# Side-chain swaps in a minibinder against a DUF5405 protein

The binder covers a largely helical surface of a DUF5405 domain-containing protein from Pseudomonadota, where hydrophobic, polar and charged residues line two helical stretches and the loop between them. All structures and changes in binding described here are computed, not measured.

Target sequence: MTNVVEVNGTFAIIKVEARDSSAEALILADVKTDKETKRKYYPTRAVYSNELKLISDLINLSVNRGVFHQSITNISDVIKESHRVAELGRQALIQLNKKSELH

Starting binder, 66 residues: QILSSKGMSISEQIDRLLRVFDKNVAIGFDELIKKGIITDEDSPLSMKTYLEFLKTAQELTNAELN

This is the structural model for those sequences.
Amino acid sequence: MTNVVEVNGTFAIIKVEARDSSAEALILADVKTDKETKRKYYPTRAVYSNELKLISDLINLSVNRGVFHQSITNISDVIKESHRVAELGRQALIQLNKKSELH
Amino acid sequence: QILSSKGMSISEQIDRLLRVFDKNVAIGFDELIKKGIITDEDSPLSMKTYLEFLKTAQELTNAELN
Repeated sequence: MTNVVEVNGTFAIIKVEARDSSAEALILADVKTDKETKRKYYPTRAVYSNELKLISDLINLSVNRGVFHQSITNISDVIKESHRVAELGRQALIQLNKKSELH
Repeated sequence: QILSSKGMSISEQIDRLLRVFDKNVAIGFDELIKKGIITDEDSPLSMKTYLEFLKTAQELTNAELN
């Protein structure tokens, strides 16, 4: 069973559960829109077995992206962006875990 | 539902991650002040200096969380 939750307009988290085991995989994905079909799709960026490692990479990617796009230009902006993205990632994981906890 | 073997929830682990990251950012900030590169948190930095600073803070954070 596969569940997708968007972190923001740039990244999404995908949780993949095997039917016959407790093994779970987490995917950090980009958010893309196909110009012809208008459908969103989520190319895989990385695969994780550790939620914290995924969140760490999400923060690092988001801050680095902000520096490259010059939307982050000082250290205060680094702190603000890391906390903002961490909170969005936390909420995405809460939503993914709620879907997994249905009775 | 991947939890730390230490029994902390993912939410608690994210809170700890942020505290460690903020600390390591502050260490790197102090180094930049000591070198005379910046004067405060709002001082602009070159992209090269930013990426080096971020890499150091991220590496220190990963090491502490292991």

Each mutant is built on and compared with the incumbent, the best design so far, and its swaps carry forward only if it takes that place. Swaps are always in the binder; target residues are identified as such.

## The helical face and its adjoining loop

Mutant p.Asp22Pro/p.Ser43Ala/p.Gln58Lys alters hydrogen-bond partners of target His83 (Asp22) and Asn60 (Gln58), plus a loop serine near target Thr73 and Asn74. Predicted affinity decreases sharply. No reliable bound arrangement emerges; proline may disrupt binder helix 2, but its effect is not isolated.

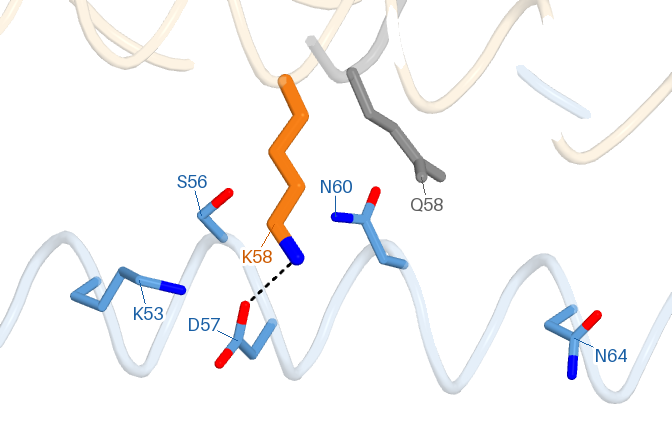
Swap p.Gln58Lys, old side chain gray and new orange, with target Lys53, Ser56, Asp57, Asn60 and Asn64 in blue. Throughout, dashed lines are the polar contacts of just the one model drawn; a bond that most other predictions lack is treated as absent in the text.

In p.Phe29Leu/p.Asn62Leu, the original helix 2 phenylalanine rests on target Ile75, and the helix 3 asparagine grazes target Ser56. The mutant is modelled as equivalent to the incumbent. Leu29 keeps the contact and Leu62 settles against target Ser56, without evident benefit.

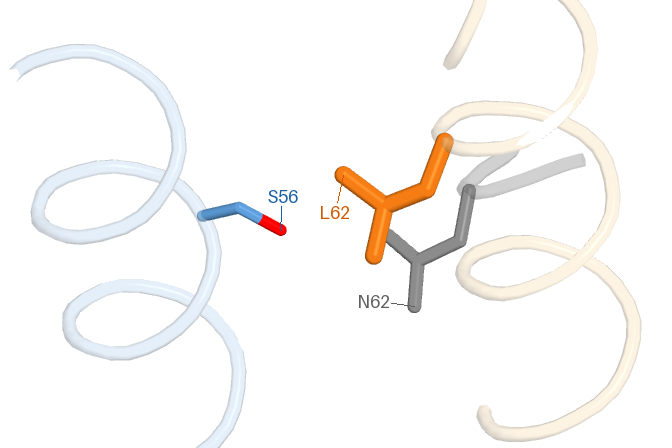
Swap p.Asn62Leu beside target Ser56.

Mutant p.Asp42Asn/p.Glu59Ser changes a loop aspartate skimming target Asn74 and Ser76, and a helix 3 glutamate without a steady partner. The computed complex shows unchanged binding. Both replacements stay peripheral, which probably makes these charges dispensable.

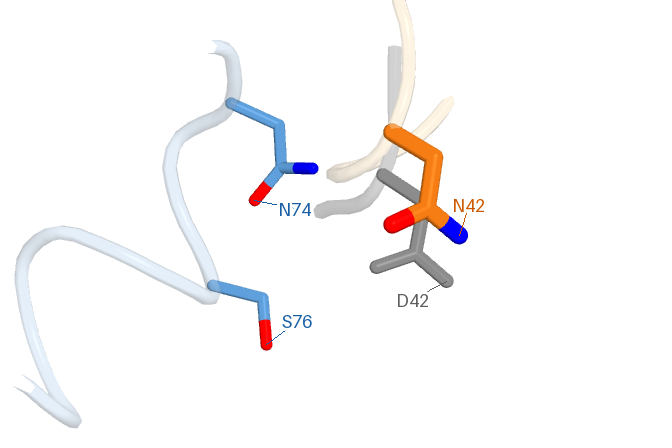
Swap p.Asp42Asn near target Asn74 and Ser76.

Swap p.Leu18Phe enlarges a helix 2 residue lying against target His83 and Ala86. It seems to diminish predicted affinity greatly. The ring additionally reaches target Ile59 and Ser82, but binder Ile14, Leu17 and Asp22 lose packing, suggesting that its bulk displaces the helix.

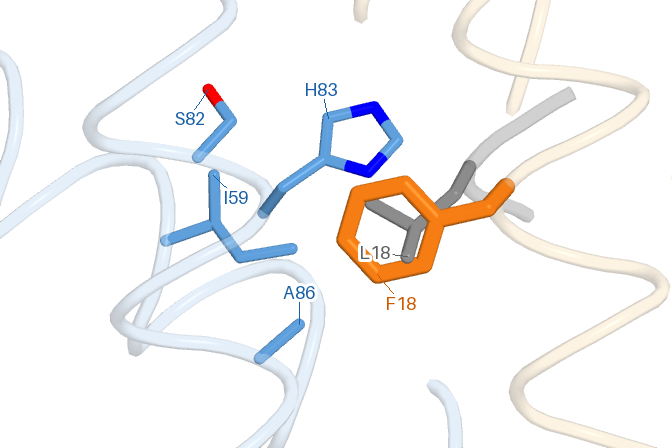
Swap p.Leu18Phe with target Ile59, Ser82, His83 and Ala86.

In p.Leu17Ala/p.Glu41Tyr/p.Leu54Glu, Leu17 initially covers target Leu52 and Ser56, loop residue Glu41 pairs backbones with target Ile75 and Ser76, and Leu54 covers target Val63 and Val78. On this prediction, binding would be weaker. Tyr41 keeps the backbone bonds, but Ala17 and Glu54 scarcely reach the target, so lost hydrophobic packing may contribute.

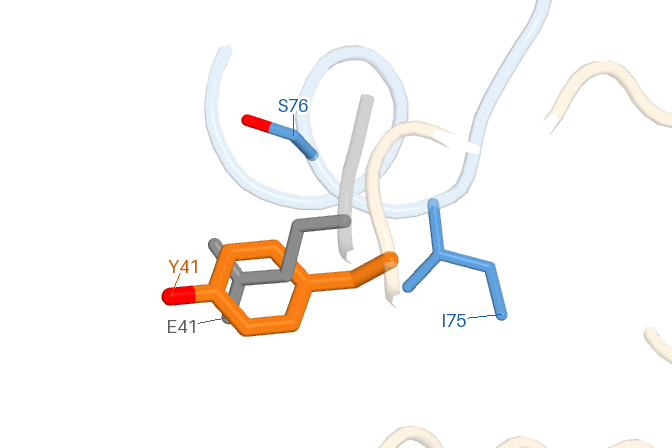
Swap p.Glu41Tyr beside target Ile75 and Ser76.

Swap p.Phe29Met replaces the ring resting on target Ile75. Predicted affinity increases, and this mutant becomes the incumbent. Methionine has the same partner; its flexible chain may fit better, though the contacts alone do not explain the gain.

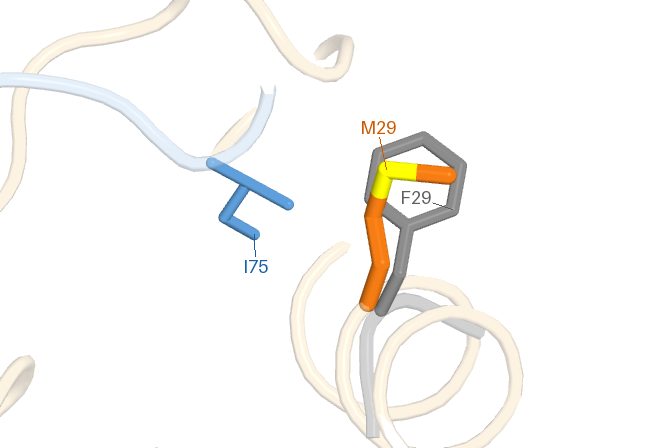
Swap p.Phe29Met against target Ile75.

## Around target Arg90, Ser76 and Lys53

Mutant p.Asp15Gln/p.Pro44His/p.Asn62Thr changes an aspartate salt-bridged to target Arg90, a loop proline near target Thr73 and the asparagine near target Ser56. It is modelled as a severely compromised binder. Without a dependable complex, the loss cannot be assigned to any one swap.

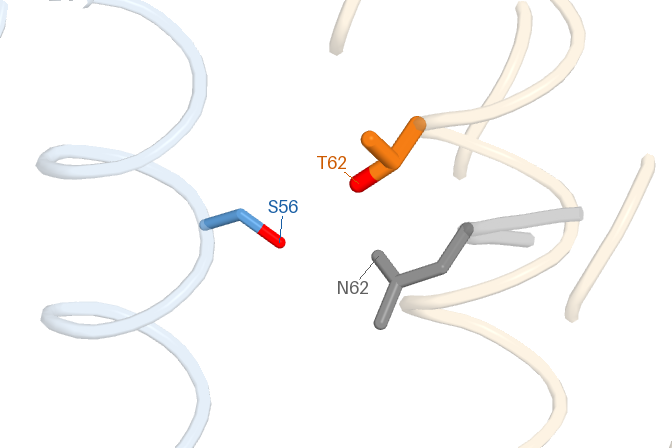
Swap p.Asn62Thr near target Ser56.

Swap p.Glu41Tyr, now alone, replaces a residue that both contacts target Ile75 and Ser76 and hydrogen-bonds to their backbone. The computed complex shows impaired binding. The backbone bonds survive but the packing disappears, suggesting that the ring fits poorly here.

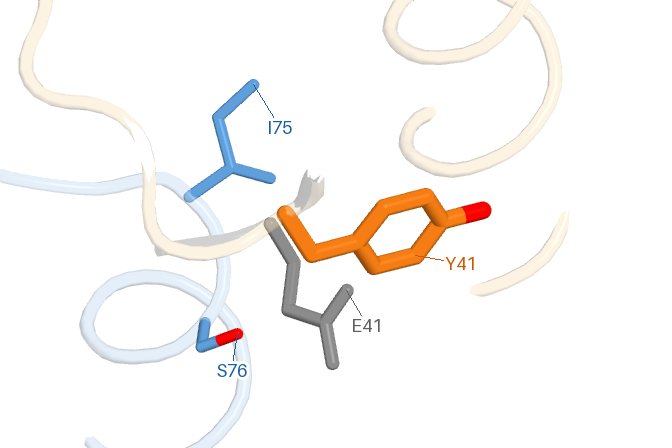
Swap p.Glu41Tyr with target Ile75 and Ser76.

Swap p.Asn62Phe puts a ring where asparagine grazes target Ser56. It seems to leave predicted affinity intact. Phe62 leans on target Lys53, apparently gaining little from nonpolar contact with this charged residue.

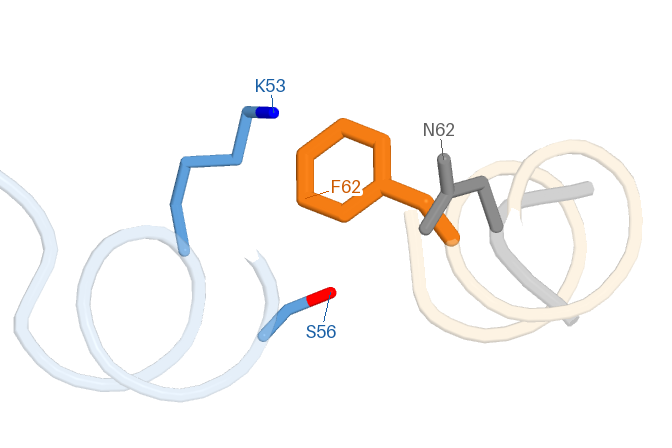
Swap p.Asn62Phe with target Lys53 and Ser56.

In p.Ile14Leu/p.Leu45Val, the helix 2 isoleucine initially meets target Ile55 and Arg90, and the loop leucine meets target Ile75. On this prediction, binding would be much weaker. Leu14 trades target Ile55 for Ala86, Val45 leaves target Ile75, and binder Met47 loses target Phe68. Shape evidently matters even among similar hydrophobic residues, although either swap could be responsible.

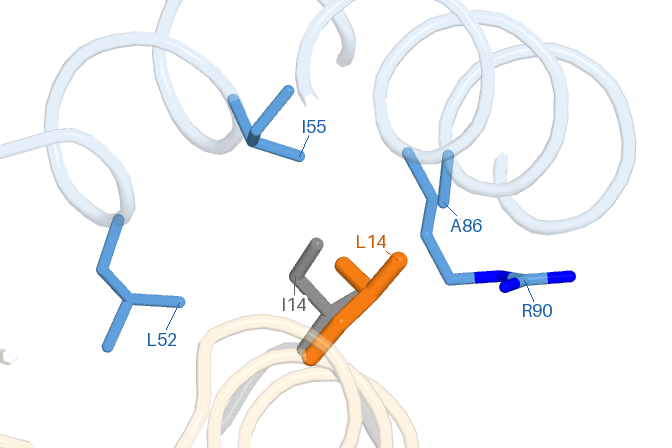
Swap p.Ile14Leu among target Leu52, Ile55, Ala86 and Arg90.

Swap p.Ser11Asp changes a helix 2 residue whose backbone hydrogen-bonds to target Arg90. Predicted affinity is maintained. Asp11 forms a salt bridge with that arginine while binder Asp15 loses its own, probably an even exchange.

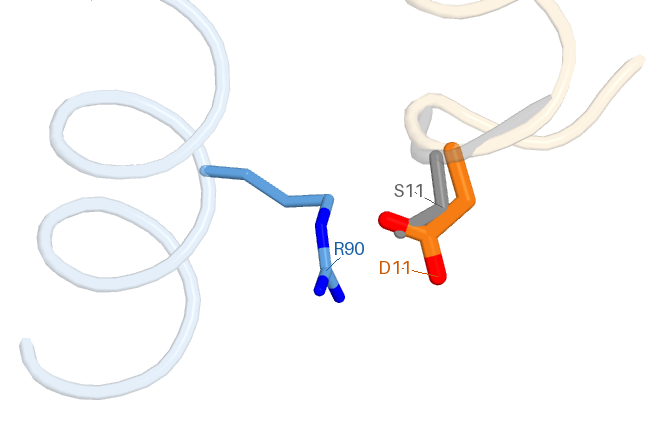
Swap p.Ser11Asp beside target Arg90.

Swap p.Phe21Leu shrinks a helix 2 residue covering target Val78 and Ser82. In the model, this mutant matches the incumbent. Leu21 retains only the serine contact, so a smaller hydrophobic group appears sufficient.

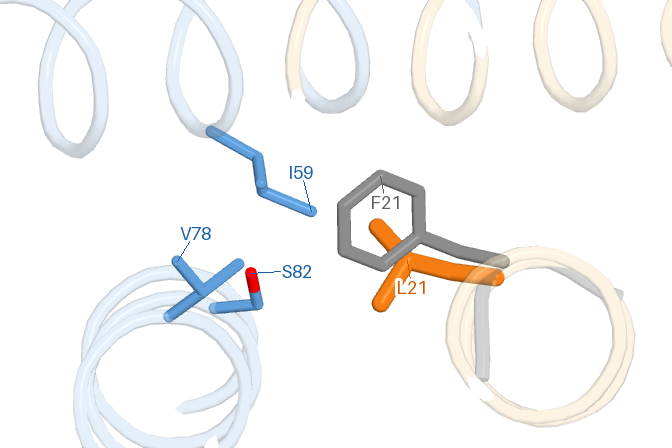
Swap p.Phe21Leu with target Ile59, Val78 and Ser82.

Mutant p.Glu41Ala/p.Asn62Glu alters the loop residue paired with target Ile75 and Ser76, and the asparagine near target Ser56. The computed complex shows improved binding, and both swaps join the incumbent. Ala41 preserves the backbone bonds and packing, while Glu62 forms a salt bridge with target Lys53. That charge pair is a plausible reason, but neither swap is tested alone.

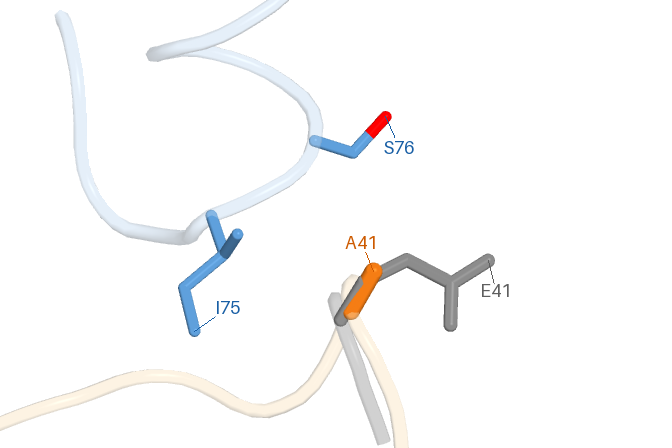
Swap p.Glu41Ala against target Ile75 and Ser76.

## Around target Ser82 and Val67

In p.Gln1Tyr/p.Phe21Gln/p.Leu32Phe, the terminal glutamine starts without a steady partner, Phe21 covers target Val78 and Ser82, and Leu32 brushes target Ile75. The combination seems to diminish predicted affinity greatly. Tyr1 reaches target Leu52 and Lys53, Gln21 hydrogen-bonds to target Ser82, and Phe32 makes no lasting contact. That hydrogen bond may be a poor substitute for hydrophobic packing.

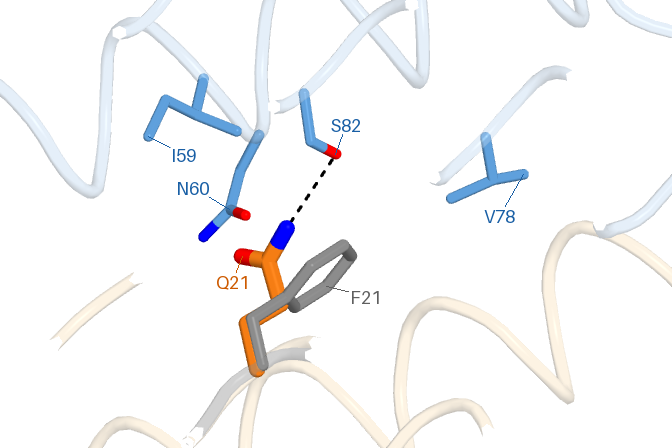
Swap p.Phe21Gln with target Ile59, Asn60, Val78 and Ser82.

Mutant p.Asp15Glu/p.Leu17Arg/p.Tyr50Ile changes the salt-bridge partner of target Arg90, the leucine on target Leu52 and Ser56, and a helix 3 tyrosine spanning target Val67, Ile72, Thr73, Asn74 and Val78. On this prediction, binding would be no different. Glu15 disengages, Arg17 hydrogen-bonds to target Ser56, and Ile50 keeps target Val67, Ile72 and Thr73. New hydrogen bonds from binder Asp42 to target Asn74 and Ser76 may offset the losses.

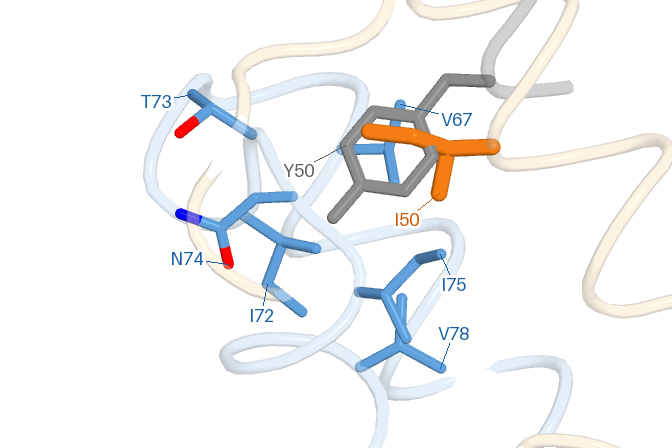
Swap p.Tyr50Ile with target Val67, Ile72 through Ile75, and Val78.

In p.Asp22Phe/p.Leu51Met, the aspartate initially hydrogen-bonds to target His83, and the helix 3 leucine skims target Val67. Predicted affinity is maintained. Phe22 spreads across target Ile79, Ser82 and His83, perhaps compensating for the lost bond, while Met51 has no steady partner.

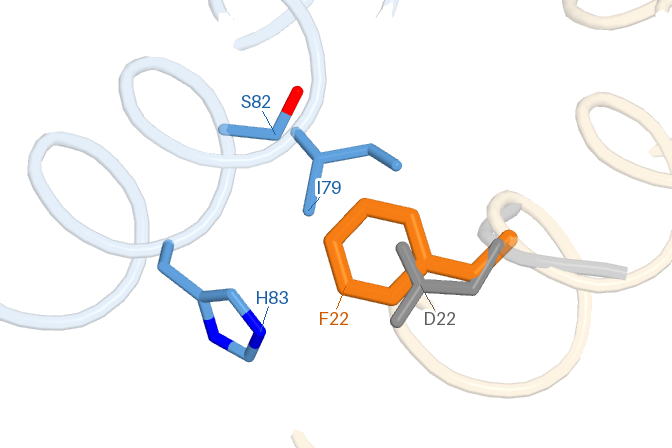
Swap p.Asp22Phe with target Ile79, Ser82 and His83.

Mutant p.Phe21Gln/p.Asp22Tyr replaces neighbors that touch target Val78 and Ser82, and target His83, respectively. It is modelled as a compromised binder. Gln21 again hydrogen-bonds to target Ser82, and Tyr22 rests on target Ile79. Since position 22 has already accepted a ring, the polar Gln21 is the likelier cause.

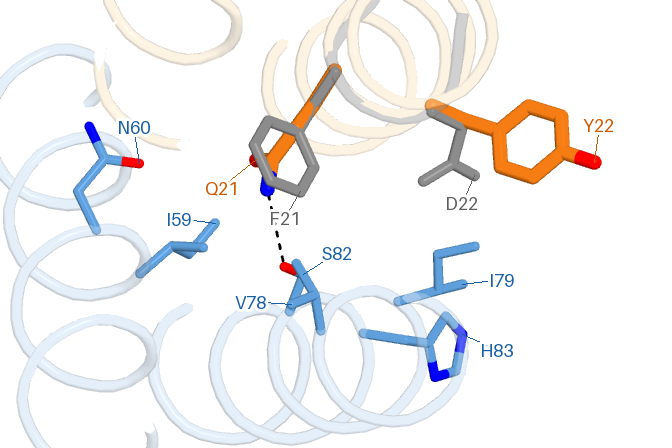
Swaps p.Phe21Gln/p.Asp22Tyr with target Ile59, Asn60, Val78, Ile79, Ser82 and His83.

Swap p.Met47Gln changes a helix 3 residue nestled against target Val67 and Phe68. The computed complex shows impaired binding. Gln47 hydrogen-bonds to their backbone instead, which probably fails to repay the lost nonpolar contact.

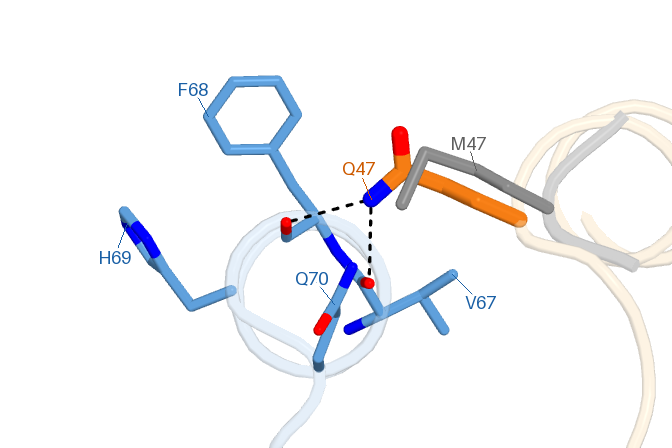
Swap p.Met47Gln with target Val67, Phe68, His69 and Gln70.

Mutant p.Gln1Ser/p.Tyr50Leu/p.Phe53Met alters the free terminus, the tyrosine that spans the target loop and bonds to its Asn74 backbone, and a helix 3 ring on target Ile75. It seems to enhance predicted affinity and becomes the incumbent. Ser1 stays unengaged, Leu50 contacts target Val67, Thr73 and Asn74, Met53 keeps target Ile75, and binder Asp42 gains a hydrogen bond to target Ser76. Slimmer side chains may let the loops settle together, though no swap can be credited individually.

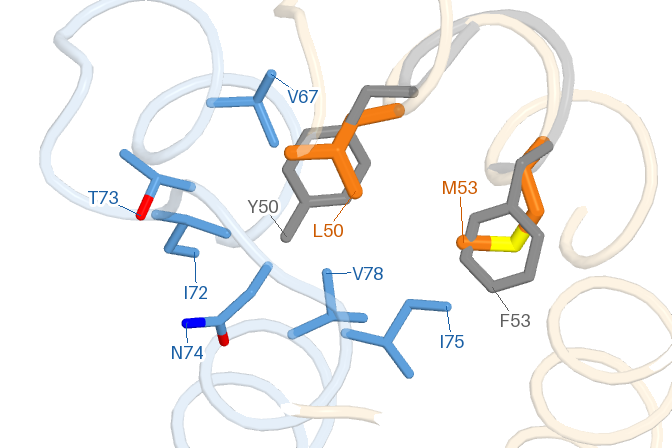
Swaps p.Tyr50Leu/p.Phe53Met with target Val67, Ile72 through Ile75, and Val78.

## The whole interface

The best design carries p.Gln1Ser/p.Phe29Met/p.Glu41Ala/p.Tyr50Leu/p.Phe53Met/p.Asn62Glu. It is predicted to bind far better than the starting binder, with a confidently modelled interface.

Final sequence: SILSSKGMSISEQIDRLLRVFDKNVAIGMDELIKKGIITDADSPLSMKTLLEMLKTAQELTEAELN

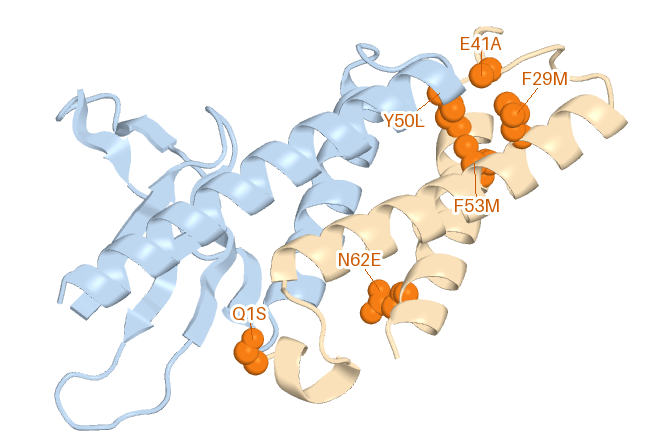
The final complex, target pale blue and binder pale orange, with side chains that differ from the start as orange spheres.

The predictions favor well-fitted hydrophobic side chains along binder helix 2: Ile14 on target Ile55, Leu18 on target Ala86, and phenylalanine or leucine at 21 beside target Ser82. Around target Ile75, they favor binder Met29, in a design that also has Leu45, Met53 and a small Ala41 that preserves backbone pairing. On helix 3, the favored combination places Met47 and Leu50 on target Val67, Leu54 on target Val63 and Val78, and acidic Glu62 opposite target Lys53.

Binder positions 11, 22, 42 and 59 tolerate some variation. The predictions argue against phenylalanine at 18, tyrosine at 41 and glutamine at 47 and, less certainly because other swaps accompany them, against proline at 22, reshaping 14 and 45, and polar residues at 21 or 54. On this target's nonpolar patches, they favor keeping close packing over trading it for a hydrogen bond.